Client: The target is TsaE, a tRNA threonylcarbamoyladenosine biosynthesis protein from Bacillota.

Target sequence: MIVETWRPEETYELGKKMGEGAEPGQIVCLNGDLGVGKTVFTQGFAAGLGIIEPVNSPTFTIIQQYEEGRLPLYHFDVYRIGDVSEMEEIGYEDCFFGEGVCLIEWPGLIEEILPEQVTEVIIEKDLEKGVDYRRIQVEERG

Starting antibody Fv, numbered sequentially along each chain: VH: EVQLQQSGPELVQPGASVKISCKTSGYSFTFSEMHWVKQSHGKSLEWIGGIYPFNDETSYKQSFKDKATLTVDKSSSTAYMELNSLTSEDSAVYYCATILDLYWGQGTLVTVSA VL: DILLTQSPAILSVSPGERVSFSCRASQSVRRNLHWFQQRINGSPRLLIEYATKRISGIPSRFSGSGSGTDFTLTINSVESEDIADYYCQQQDIHTYTFGSGTKLEIK

Predicted structure:
């Protein structure tokens, strides 16, 4: 599925629709450069789950957990890990194979521990179409 | 067109405070971080901090944490930076920038006179 | 904090020459390294994002290379309008660092 968004509010609403439809055990992989809109999508997704508290990227802490919504949300940002073994120290397996929803930024850095079944979200900008334009690909893998 | 229009030059006394504005247009203000950058005469650029208008989340370089306060007014698409307890070392040009520093304001000169 | 070291502090070249600007990070920033130009009395202008991606509207004579800790900005054939200061910048979430800058002078 390819969705074009022309304003960040549309990217937020796409995230919200996906969060409203999220299923227990779902793993969502967010791909895109810094500032492309992963945070906007994530905030929408969390709102779709019913999470009201502020949602920020957990780059320095690697993981942040939200229990407020209809499903637990495990938000990963693995940008700063040096080695996949660091994921073991945070107990990633309980999140990936549990009943909550995982939302993973920079998933390529931990490809070898990702389950076969994931939802891939790829967000790209195109400045020729405008500073707020995004092309978003949503695909099931596995 | 994306535009960032900063308030005019400030001449202030030591110990005073100053509040600089950055009025924006042409993009989604709410979902774009606003950054503030200091440049002393003849010196490099120094990141002060940033604010995310959607939720008012701020981040500051440690050396500016007690010096600068960042705020926004979403209804007017305007960002503000307040500098307190001014000294001569605070004399500089201050820039606002957004969309990962793709677009910059024209700069605001702050001069702290002895 | 990540330290960005630029060298040399000053480059002095003739029009038409190739020039390269060096930026070294104190730790890997992967490809999250960006290049800015600042002409006298001007605001900074983004030239290259993510080490190699030229911003729309930037002349093709500008190019970037590198990853990890060592990065290079190159101007293939310097023009008089390229007289400016050049800065590298790393953009981490909520923490940004600029290099010390390199001044380009044209003889």
């Amino acid at each position: 599925m390819i969705v074009e968004t022309w304003r960040p509010e549309e990217t937020y609403e796409l995230g919200k629709k996906m969060g409203e439809g999220a299923e227990p055990g779902q793993i969502v992989c967010l791909n895109g450069d810094l500032g492309v809109g992963k945070t906007v999508f994530t905030q929408g997704f969390a709102a779709g789950l019913g999470i009201i508290e502020p949602v920020n990227s957990p780059t320095f802490t690697i993981i942040q957990q939200y229990e407020e919504g209809r499903l637990p949300l495990y938000h990963f940002d693995v940008y700063r890990i040096g080695d996949v073994s660091e994921m073991e120290e945070i107990g990633y397996e309980d999140c990936f194979f549990g009943e909550g929803v995982c939302l993973i930024e920079w998933p390529g850095l931990i490809e070898e521990i990702l389950p076969e079944q994931v939802t891939e979200v790829i967000i790209e900008k195109d400045l020729e179409k405008g500073v707020d334009y995004r092309r978003i690909q949503v695909e099931e893998r596995g | 067109e994306v535009q960032l229009q900063q308030s005019g030059p400030e001449l202030v006394q030591p110990g005073a405070s100053v509040k600089i504005s950055c009025k924006t247009s042409g993009y989604s203000f709410t979902f774009s971080e606003m950054h503030w950058v200091k440049q002393s005469h003849g010196k490099s650029l120094e990141w002060i901090g940033g604010i995310y208008p959607f939720n008012d989340e701020t981040s500051y370089k440690q050396s500016f944490k007690d010096k600068a306060t960042l705020t926004v007014d979403k209804s007017s698409s305007t960002a503000y930076m307040e500098l307190n307890s001014l000294t001569s070392e605070d004399s500089a040009v201050y820039y606002c920038a957004t969309i990962l520093d793709l677009y910059w304001g024209q700069g605001t000169l702050v001069t702290v006179s002895a | 904090d990540i330290l960005l070291t630029q060298s040399p502090a000053i480059l002095s070249v003739s029009p038409g020459e190739r020039v390269s600007f060096s930026c070294r990070a104190s730790q890997s920033v992967r490809r999250n390294l960006h290049w800015f130009q600042q002409r006298i009395n001007g605001s900074p202008r983004l030239l290259i994002e993510y080490a190699t991606k030229r911003i729309s509207g930037i002349p093709s004579r500008f190019s970037g290379s590198g990853s990890g800790t060592d990065f290079t900005l190159t101007i293939n054939s310097v023009e008089s309008e390229d007289i400016a200061d050049y800065y590298c910048q790393q953009q981490d979430i909520h923490t940004y660092t600029f290099g010390s800058g390199t001044k380009l002078e044209i003889k």

Consultant: Every structure and outcome here is a computed prediction, with no experimental check.

Client: How does heavy S28L + N55S with light Y50F + I93V fare?

Consultant: It is disfavored by the calculation. In the starting design, heavy Ser28 in CDR-H1 hydrogen-bonds to target Glu9, heavy Asn55 to target Asn56, and light Tyr50 to the backbone of target Leu34. Light Ile93 rests against target Thr59. The candidate has no reliable pose. Removing two hydroxyls and an amide may cost hydrogen bonds, but no single mutation can be blamed.

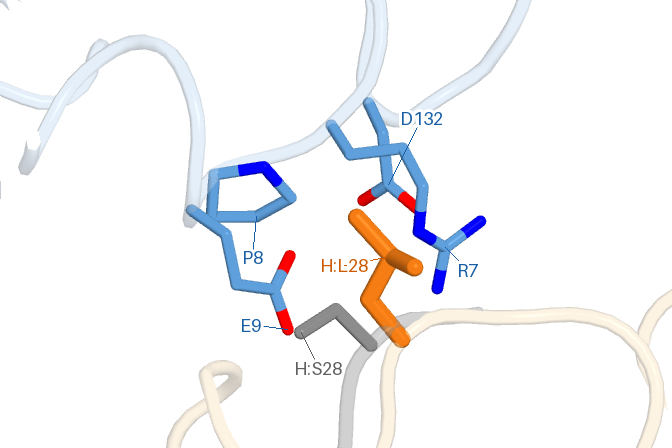
Heavy S28L is overlaid on the earlier pose near target Pro8, Glu9 and Asp132, with the old side chain gray, the new one orange and target residues blue. Throughout, dashed lines are the polar contacts of just the one model drawn; the discussion ignores those that don't recur across predictions.

Client: What about heavy F31S with light R30I?

Consultant: This candidate is expected to be a weaker binder. Heavy Phe31 covers target Pro8, Glu9, Tyr12 and Val40, while light Arg30 bonds to the backbone of target Ile81 and leans on target Leu109. No dependable pose emerges, plausibly because serine cannot cover that helical patch and isoleucine has no side-chain hydrogen-bond donor.

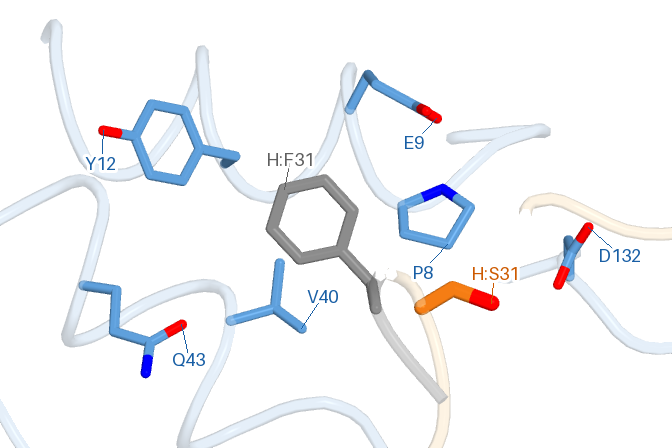
Heavy F31S is overlaid on the earlier pose beside target Pro8, Glu9, Tyr12 and Val40.

Client: And heavy L100V with light N32D + I93P + T95Y?

Consultant: Together they are predicted to be advantageous, and this becomes the current lead. Heavy Val100 in CDR-H3 keeps leucine's contact with target Gly35 and adds target Leu34. Light Asp32 retains the hydrogen bond to target Tyr79 and now packs against it too. In CDR-L3, light Pro93 touches target Leu34 and Tyr79 as well as Thr59, and light Tyr95 reaches target Phe60, where threonine had no lasting partner.

Light Gln91 and His94 also gain hydrogen bonds, to target Tyr79 and Thr59 respectively. A closer fit against these target loops probably outweighs the few losses, which include heavy Ser28's bond to target Glu9.

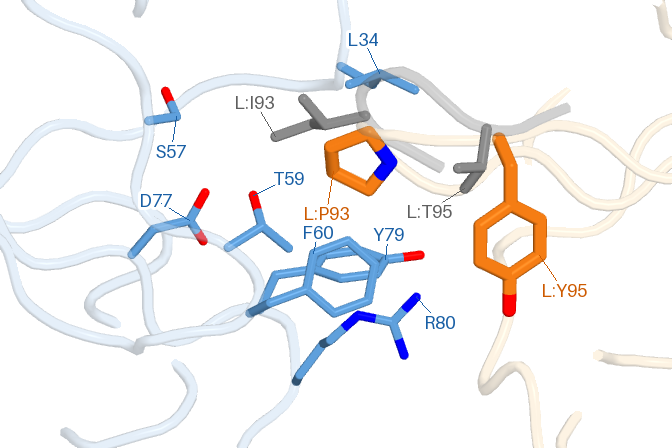
Light I93P + T95Y is shown with target Leu34, Thr59, Phe60 and Tyr79.

Client: What does light E49F do?

Consultant: It is predicted to be severely damaging. Light Glu49, a framework residue, forms a salt bridge with target Lys125, and with phenylalanine the model cannot place the antibody convincingly. As this is the only mutation, the position clearly matters, probably through charge pairing, though the ring's bulk may also hurt.

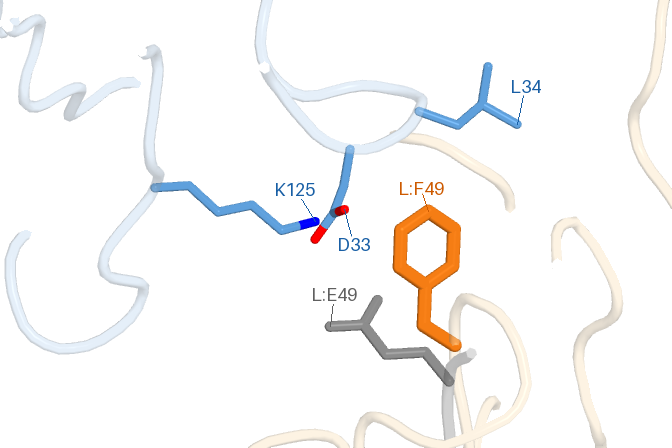
Light E49F is shown with target Asp33, Leu34 and Lys125.

Client: How about heavy S28K + Y52W with light D32W + Y95K?

Consultant: The calculation strongly disfavors it. In the current lead, heavy Ser28 bonds to target Asp132, heavy Tyr52 contacts target Thr39 and Gln43, light Asp32 bonds to target Tyr79, and light Tyr95 lies against target Phe60. The candidate's pose is uncertain. Two bulky tryptophans could crowd the interface, but their effect cannot be separated from that of the lysines.

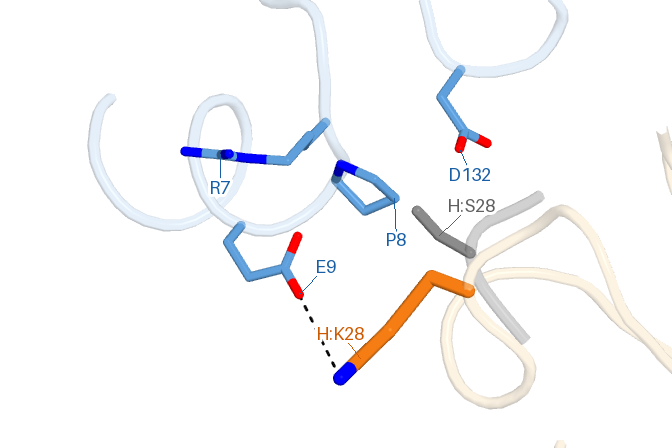
Heavy S28K appears among target Arg7, Pro8, Glu9 and Asp132.

Client: What happens with heavy F31Y + Y52F?

Consultant: The pair is superior by the score and is carried forward. Heavy Tyr31 covers target Pro8, Glu9 and Val40, as phenylalanine did. Heavy Phe52 in CDR-H2 stays against target Thr39 but gives up the hydrogen bond to target Gln43, so that bond appears dispensable. Light Asp92 gains contact with target Tyr79, while light Tyr95 leaves target Phe60. These shifts do not clearly explain the gain.

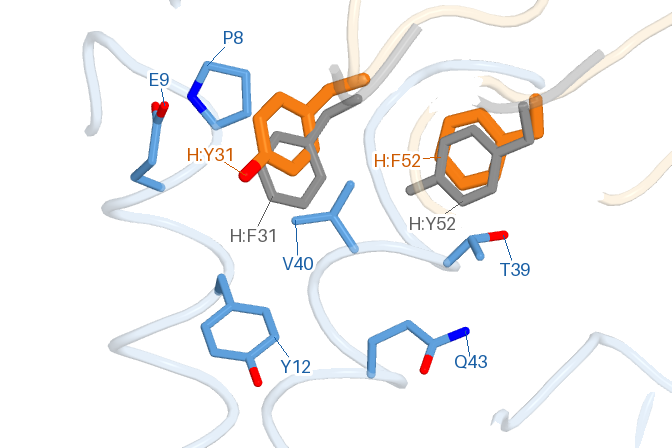
Heavy F31Y + Y52F is shown with target Pro8, Glu9, Thr39, Val40 and Gln43.

Client: And heavy G26T + S28Y?

Consultant: A much weaker binder is expected. Heavy Gly26 only grazes target Val131, while heavy Ser28 sits against target Pro8 and bonds to target Asp132 through both backbone and side chain. The model settles on no pose. Tyrosine may be too large here, or the loop may need glycine's flexibility.

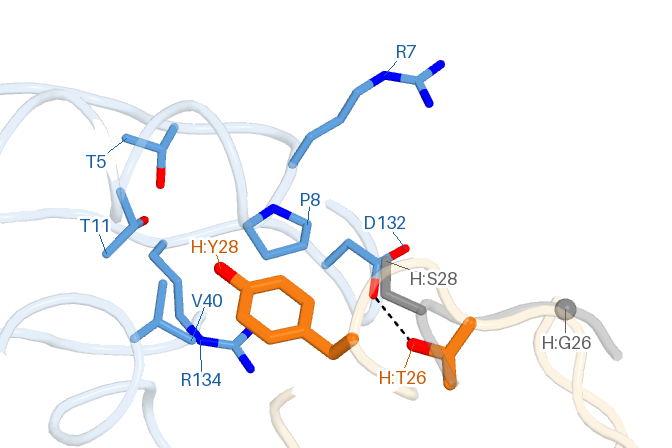
Heavy G26T + S28Y is shown near target Arg7, Pro8 and Asp132.

Client: What of heavy F52L with light E49Y + P93T + Y95R?

Consultant: By the score it is far inferior. It replaces heavy Phe52 against target Thr39, light Pro93 against target Leu34, Thr59 and Tyr79, and light Tyr95, which just brushes target Arg80. It also removes light Glu49's salt bridge partner charge for target Lys125. No trustworthy pose results. That echoes light E49F, although any of the other mutations could contribute.

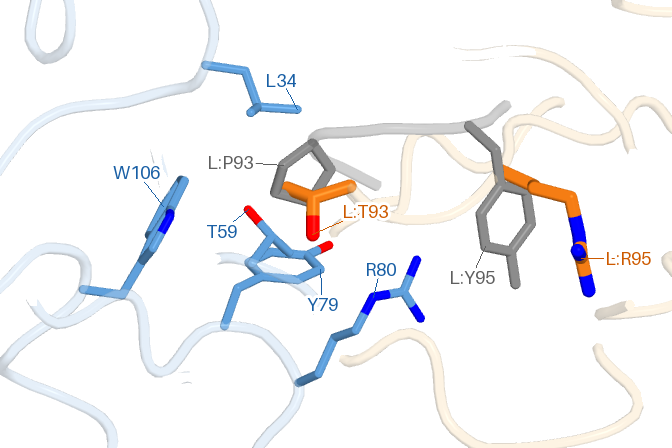
Light P93T + Y95R is overlaid on the earlier pose near target Leu34, Thr59, Tyr79 and Arg80.

Client: Does heavy I99L change anything?

Consultant: It is predicted to be tolerated, with essentially no change, so the current lead stays. Leucine packs against target Val131 just as isoleucine does, and neighboring heavy Val100 picks up target Gly35. This hydrophobic contact seems to accept either branching pattern.

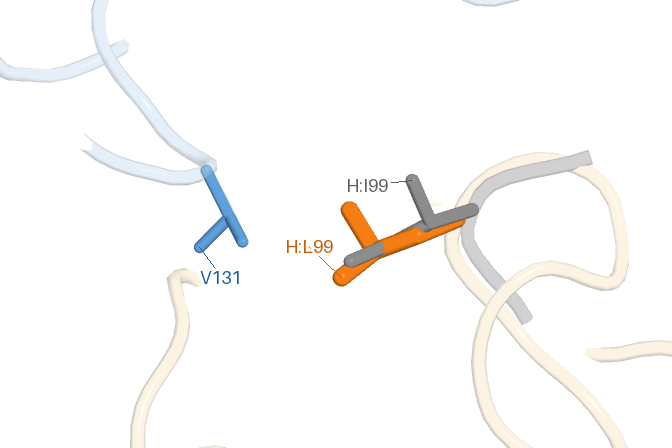
Heavy I99L is shown beside target Val131.

Client: And heavy F54Y with light Y95L?

Consultant: The score is about level, and neither mutation is kept. Heavy Tyr54 rests on target Gln43 as phenylalanine does, with no new bond from its hydroxyl. Light Leu95 has no stable partner, but the tyrosine it replaces hardly reaches target Arg80, so there seems little to lose.

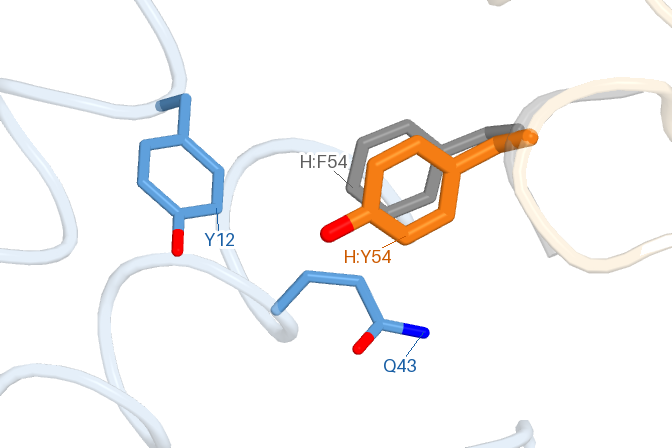
Heavy F54Y is shown with target Tyr12 and Gln43.

Client: How does light Q91V do?

Consultant: The calculation favors it, making it the current lead. Light Gln91 in CDR-L3 bonds to target Tyr79 through its own backbone, so valine can keep that bond while adding contact with target Leu34. Light Pro93 slips off target Thr59. This mutation alone earns the gain, probably because a compact hydrophobic side chain suits leucine better than a polar amide does.

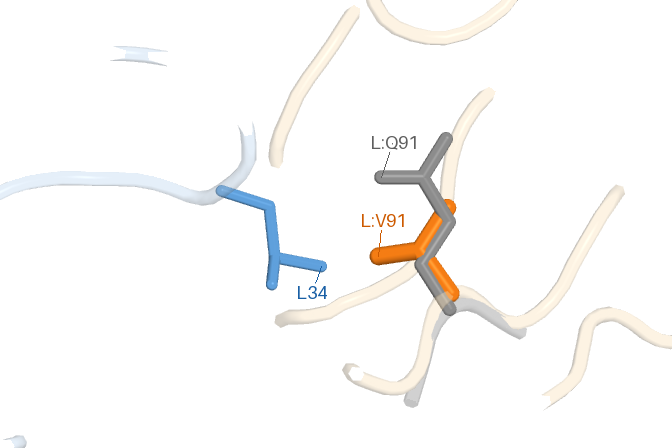
Light Q91V is shown beside target Leu34.

Client: What about heavy Y31K + I99M?

Consultant: Those are predicted to be highly damaging. Heavy Tyr31 spans target Pro8, Glu9 and Val40, and heavy Ile99 meets target Val131, whereas the candidate cannot be positioned reliably. Lysine might seem a match for the glutamate, but it lacks a ring's broad surface. The methionine may share responsibility.

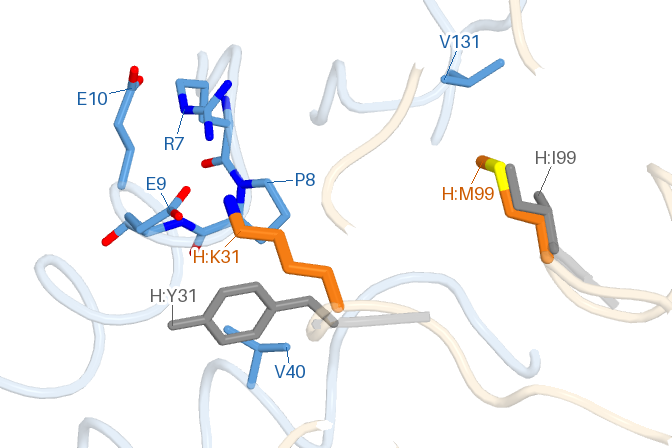
Heavy Y31K + I99M is overlaid on the earlier pose near target Pro8, Glu9, Val40 and Val131.

Client: And heavy Y27Q + F54L?

Consultant: This candidate is inferior by the score. Heavy Gln27 skims target Val131 and Asp132 as tyrosine did, and heavy Leu54 still touches target Gln43. However, heavy Ser28 loses both hydrogen bonds to target Asp132. Perhaps the ring at heavy 27 supports CDR-H1, though the two mutations are not tested apart.

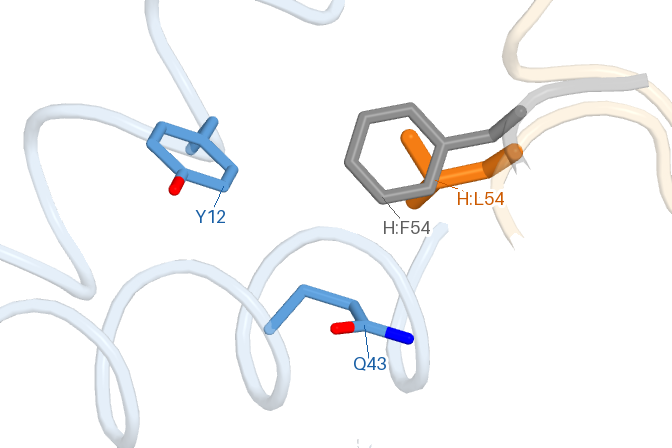
Heavy F54L is shown with target Tyr12 and Gln43.

Client: What comes of heavy F52M with light Y50H?

Consultant: The expectation is a weaker binder. Heavy Met52 loses phenylalanine's contact with target Thr39. Light His50 in CDR-L2 stays against target Asp33 but lacks tyrosine's bond to the backbone of target Leu34, presumably because it is shorter. Light Pro93 regains target Thr59, which apparently does not compensate.

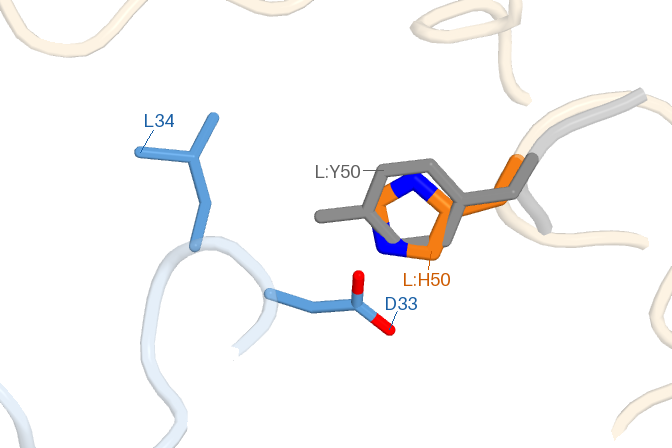
Light Y50H is shown with target Asp33 and Leu34.

Client: How about heavy T58I with light Y96F?

Consultant: This is expected to be a stronger binder, and it takes over as the current lead. Heavy 58 has no lasting target contact with either side chain. Light Phe96 packs against target Leu34, which tyrosine only brushed. Heavy Phe54 also gains target Val40, while heavy Glu57 stops packing against target Asn56. More nonpolar cover for target Leu34 is a plausible cause, but an indirect effect of heavy Ile58 remains possible.

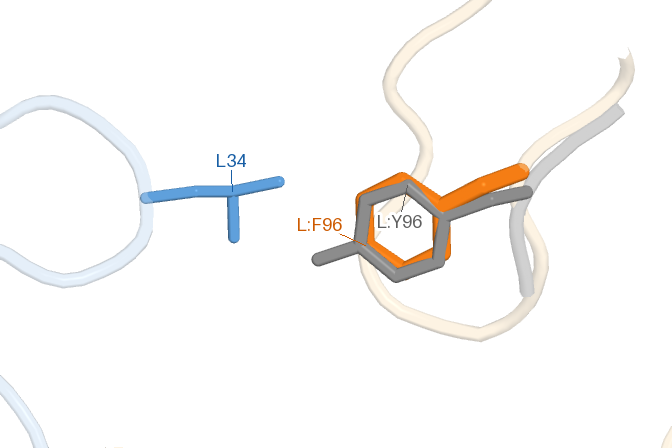
Light Y96F is shown beside target Leu34.

Client: And heavy S28K by itself?

Consultant: It is disfavored by the calculation. Lysine keeps serine's contact with target Pro8 and its backbone bond to target Asp132, and packs against target Arg7 and Asp132. Yet the side-chain hydrogen bond disappears, with no salt bridge replacing it. Heavy Tyr31 also trades target Glu9 for Arg7, Thr11 and Asp132. Despite the extra contacts, the small hydroxyl seems to fit better.

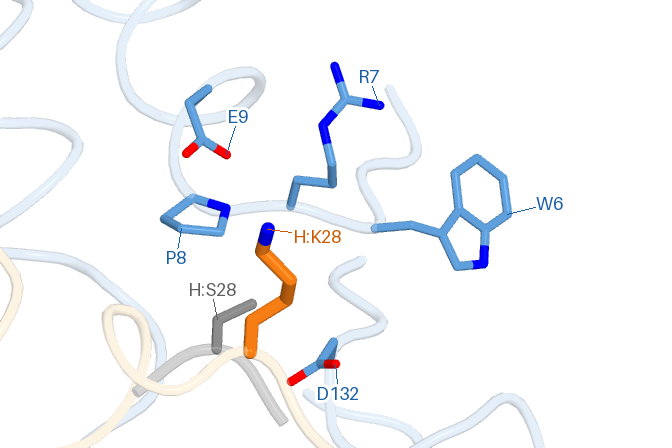
Heavy S28K is shown with target Arg7, Pro8, Glu9 and Asp132.

Client: What about heavy Y31E with light Y50L + Y95I + F96W?

Consultant: The score puts it far below the current lead. Heavy Tyr31's cover of target Pro8, Glu9 and Val40 is at stake, as are the contacts of light Tyr50 and Phe96 with target Leu34. Light Tyr95 is peripheral. No credible pose remains. Glutamate could repel target Glu9, leucine cannot make tyrosine's hydrogen bond, and tryptophan may be too large, but these explanations are untested individually.

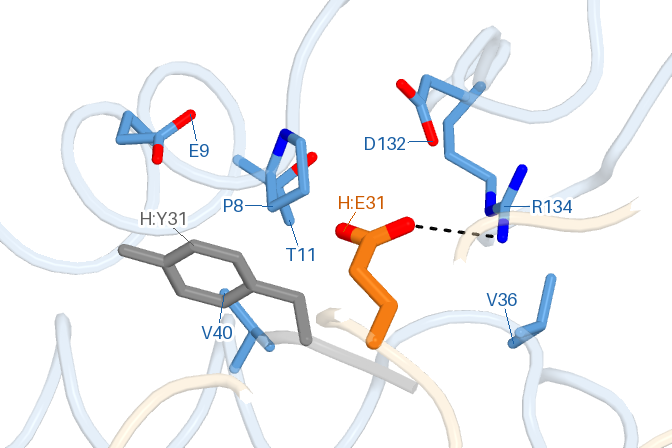
Heavy Y31E is shown among target Pro8, Glu9, Val40 and Asp132.

Client: Which design is best overall?

Consultant: The one carrying heavy F31Y + Y52F + T58I + L100V and light N32D + Q91V + I93P + T95Y + Y96F. It is far superior to the start by the score, and its interface is predicted with confidence.

Its sequence is: VH: EVQLQQSGPELVQPGASVKISCKTSGYSFTYSEMHWVKQSHGKSLEWIGGIFPFNDEISYKQSFKDKATLTVDKSSSTAYMELNSLTSEDSAVYYCATIVDLYWGQGTLVTVSA VL: DILLTQSPAILSVSPGERVSFSCRASQSVRRDLHWFQQRINGSPRLLIEYATKRISGIPSRFSGSGSGTDFTLTINSVESEDIADYYCQQVDPHYFTFGSGTKLEIK

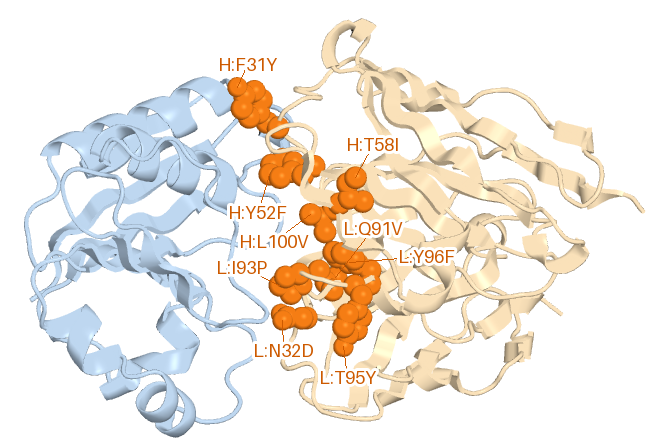
The whole final complex shows the target in pale blue and the binder in pale orange, with side chains that differ from the start as orange spheres.

Client: What does this target want from a binder?

Consultant: The predictions favor nonpolar cover for target Leu34, here from heavy Val100 and light Val91 and Phe96. Beside it, light Pro93 packs on target Tyr79, and light Asp32 supplies a hydrogen bond. They favor aromatic rings at heavy 31, 52 and 54 against the helices bearing target Pro8, Tyr12, Thr39, Val40 and Gln43, and isoleucine or leucine at heavy 99 against target Val131.

The favored polar anchors are light Glu49 with target Lys125, heavy Ser28 with target Asp132, and light Tyr50 with the backbone of target Leu34. Salt bridges from light Lys53 to target Asp33 and light Asp92 to target Arg80 are also present, though never probed. Light 95 appears more forgiving.

The clearest things to avoid are phenylalanine at light 49 and lysine at heavy 28, each disfavored alone. Evidence from combined mutations also argues against other large residues at heavy 28, losing the rings at heavy 31, 52 or 54, and replacing light Tyr50.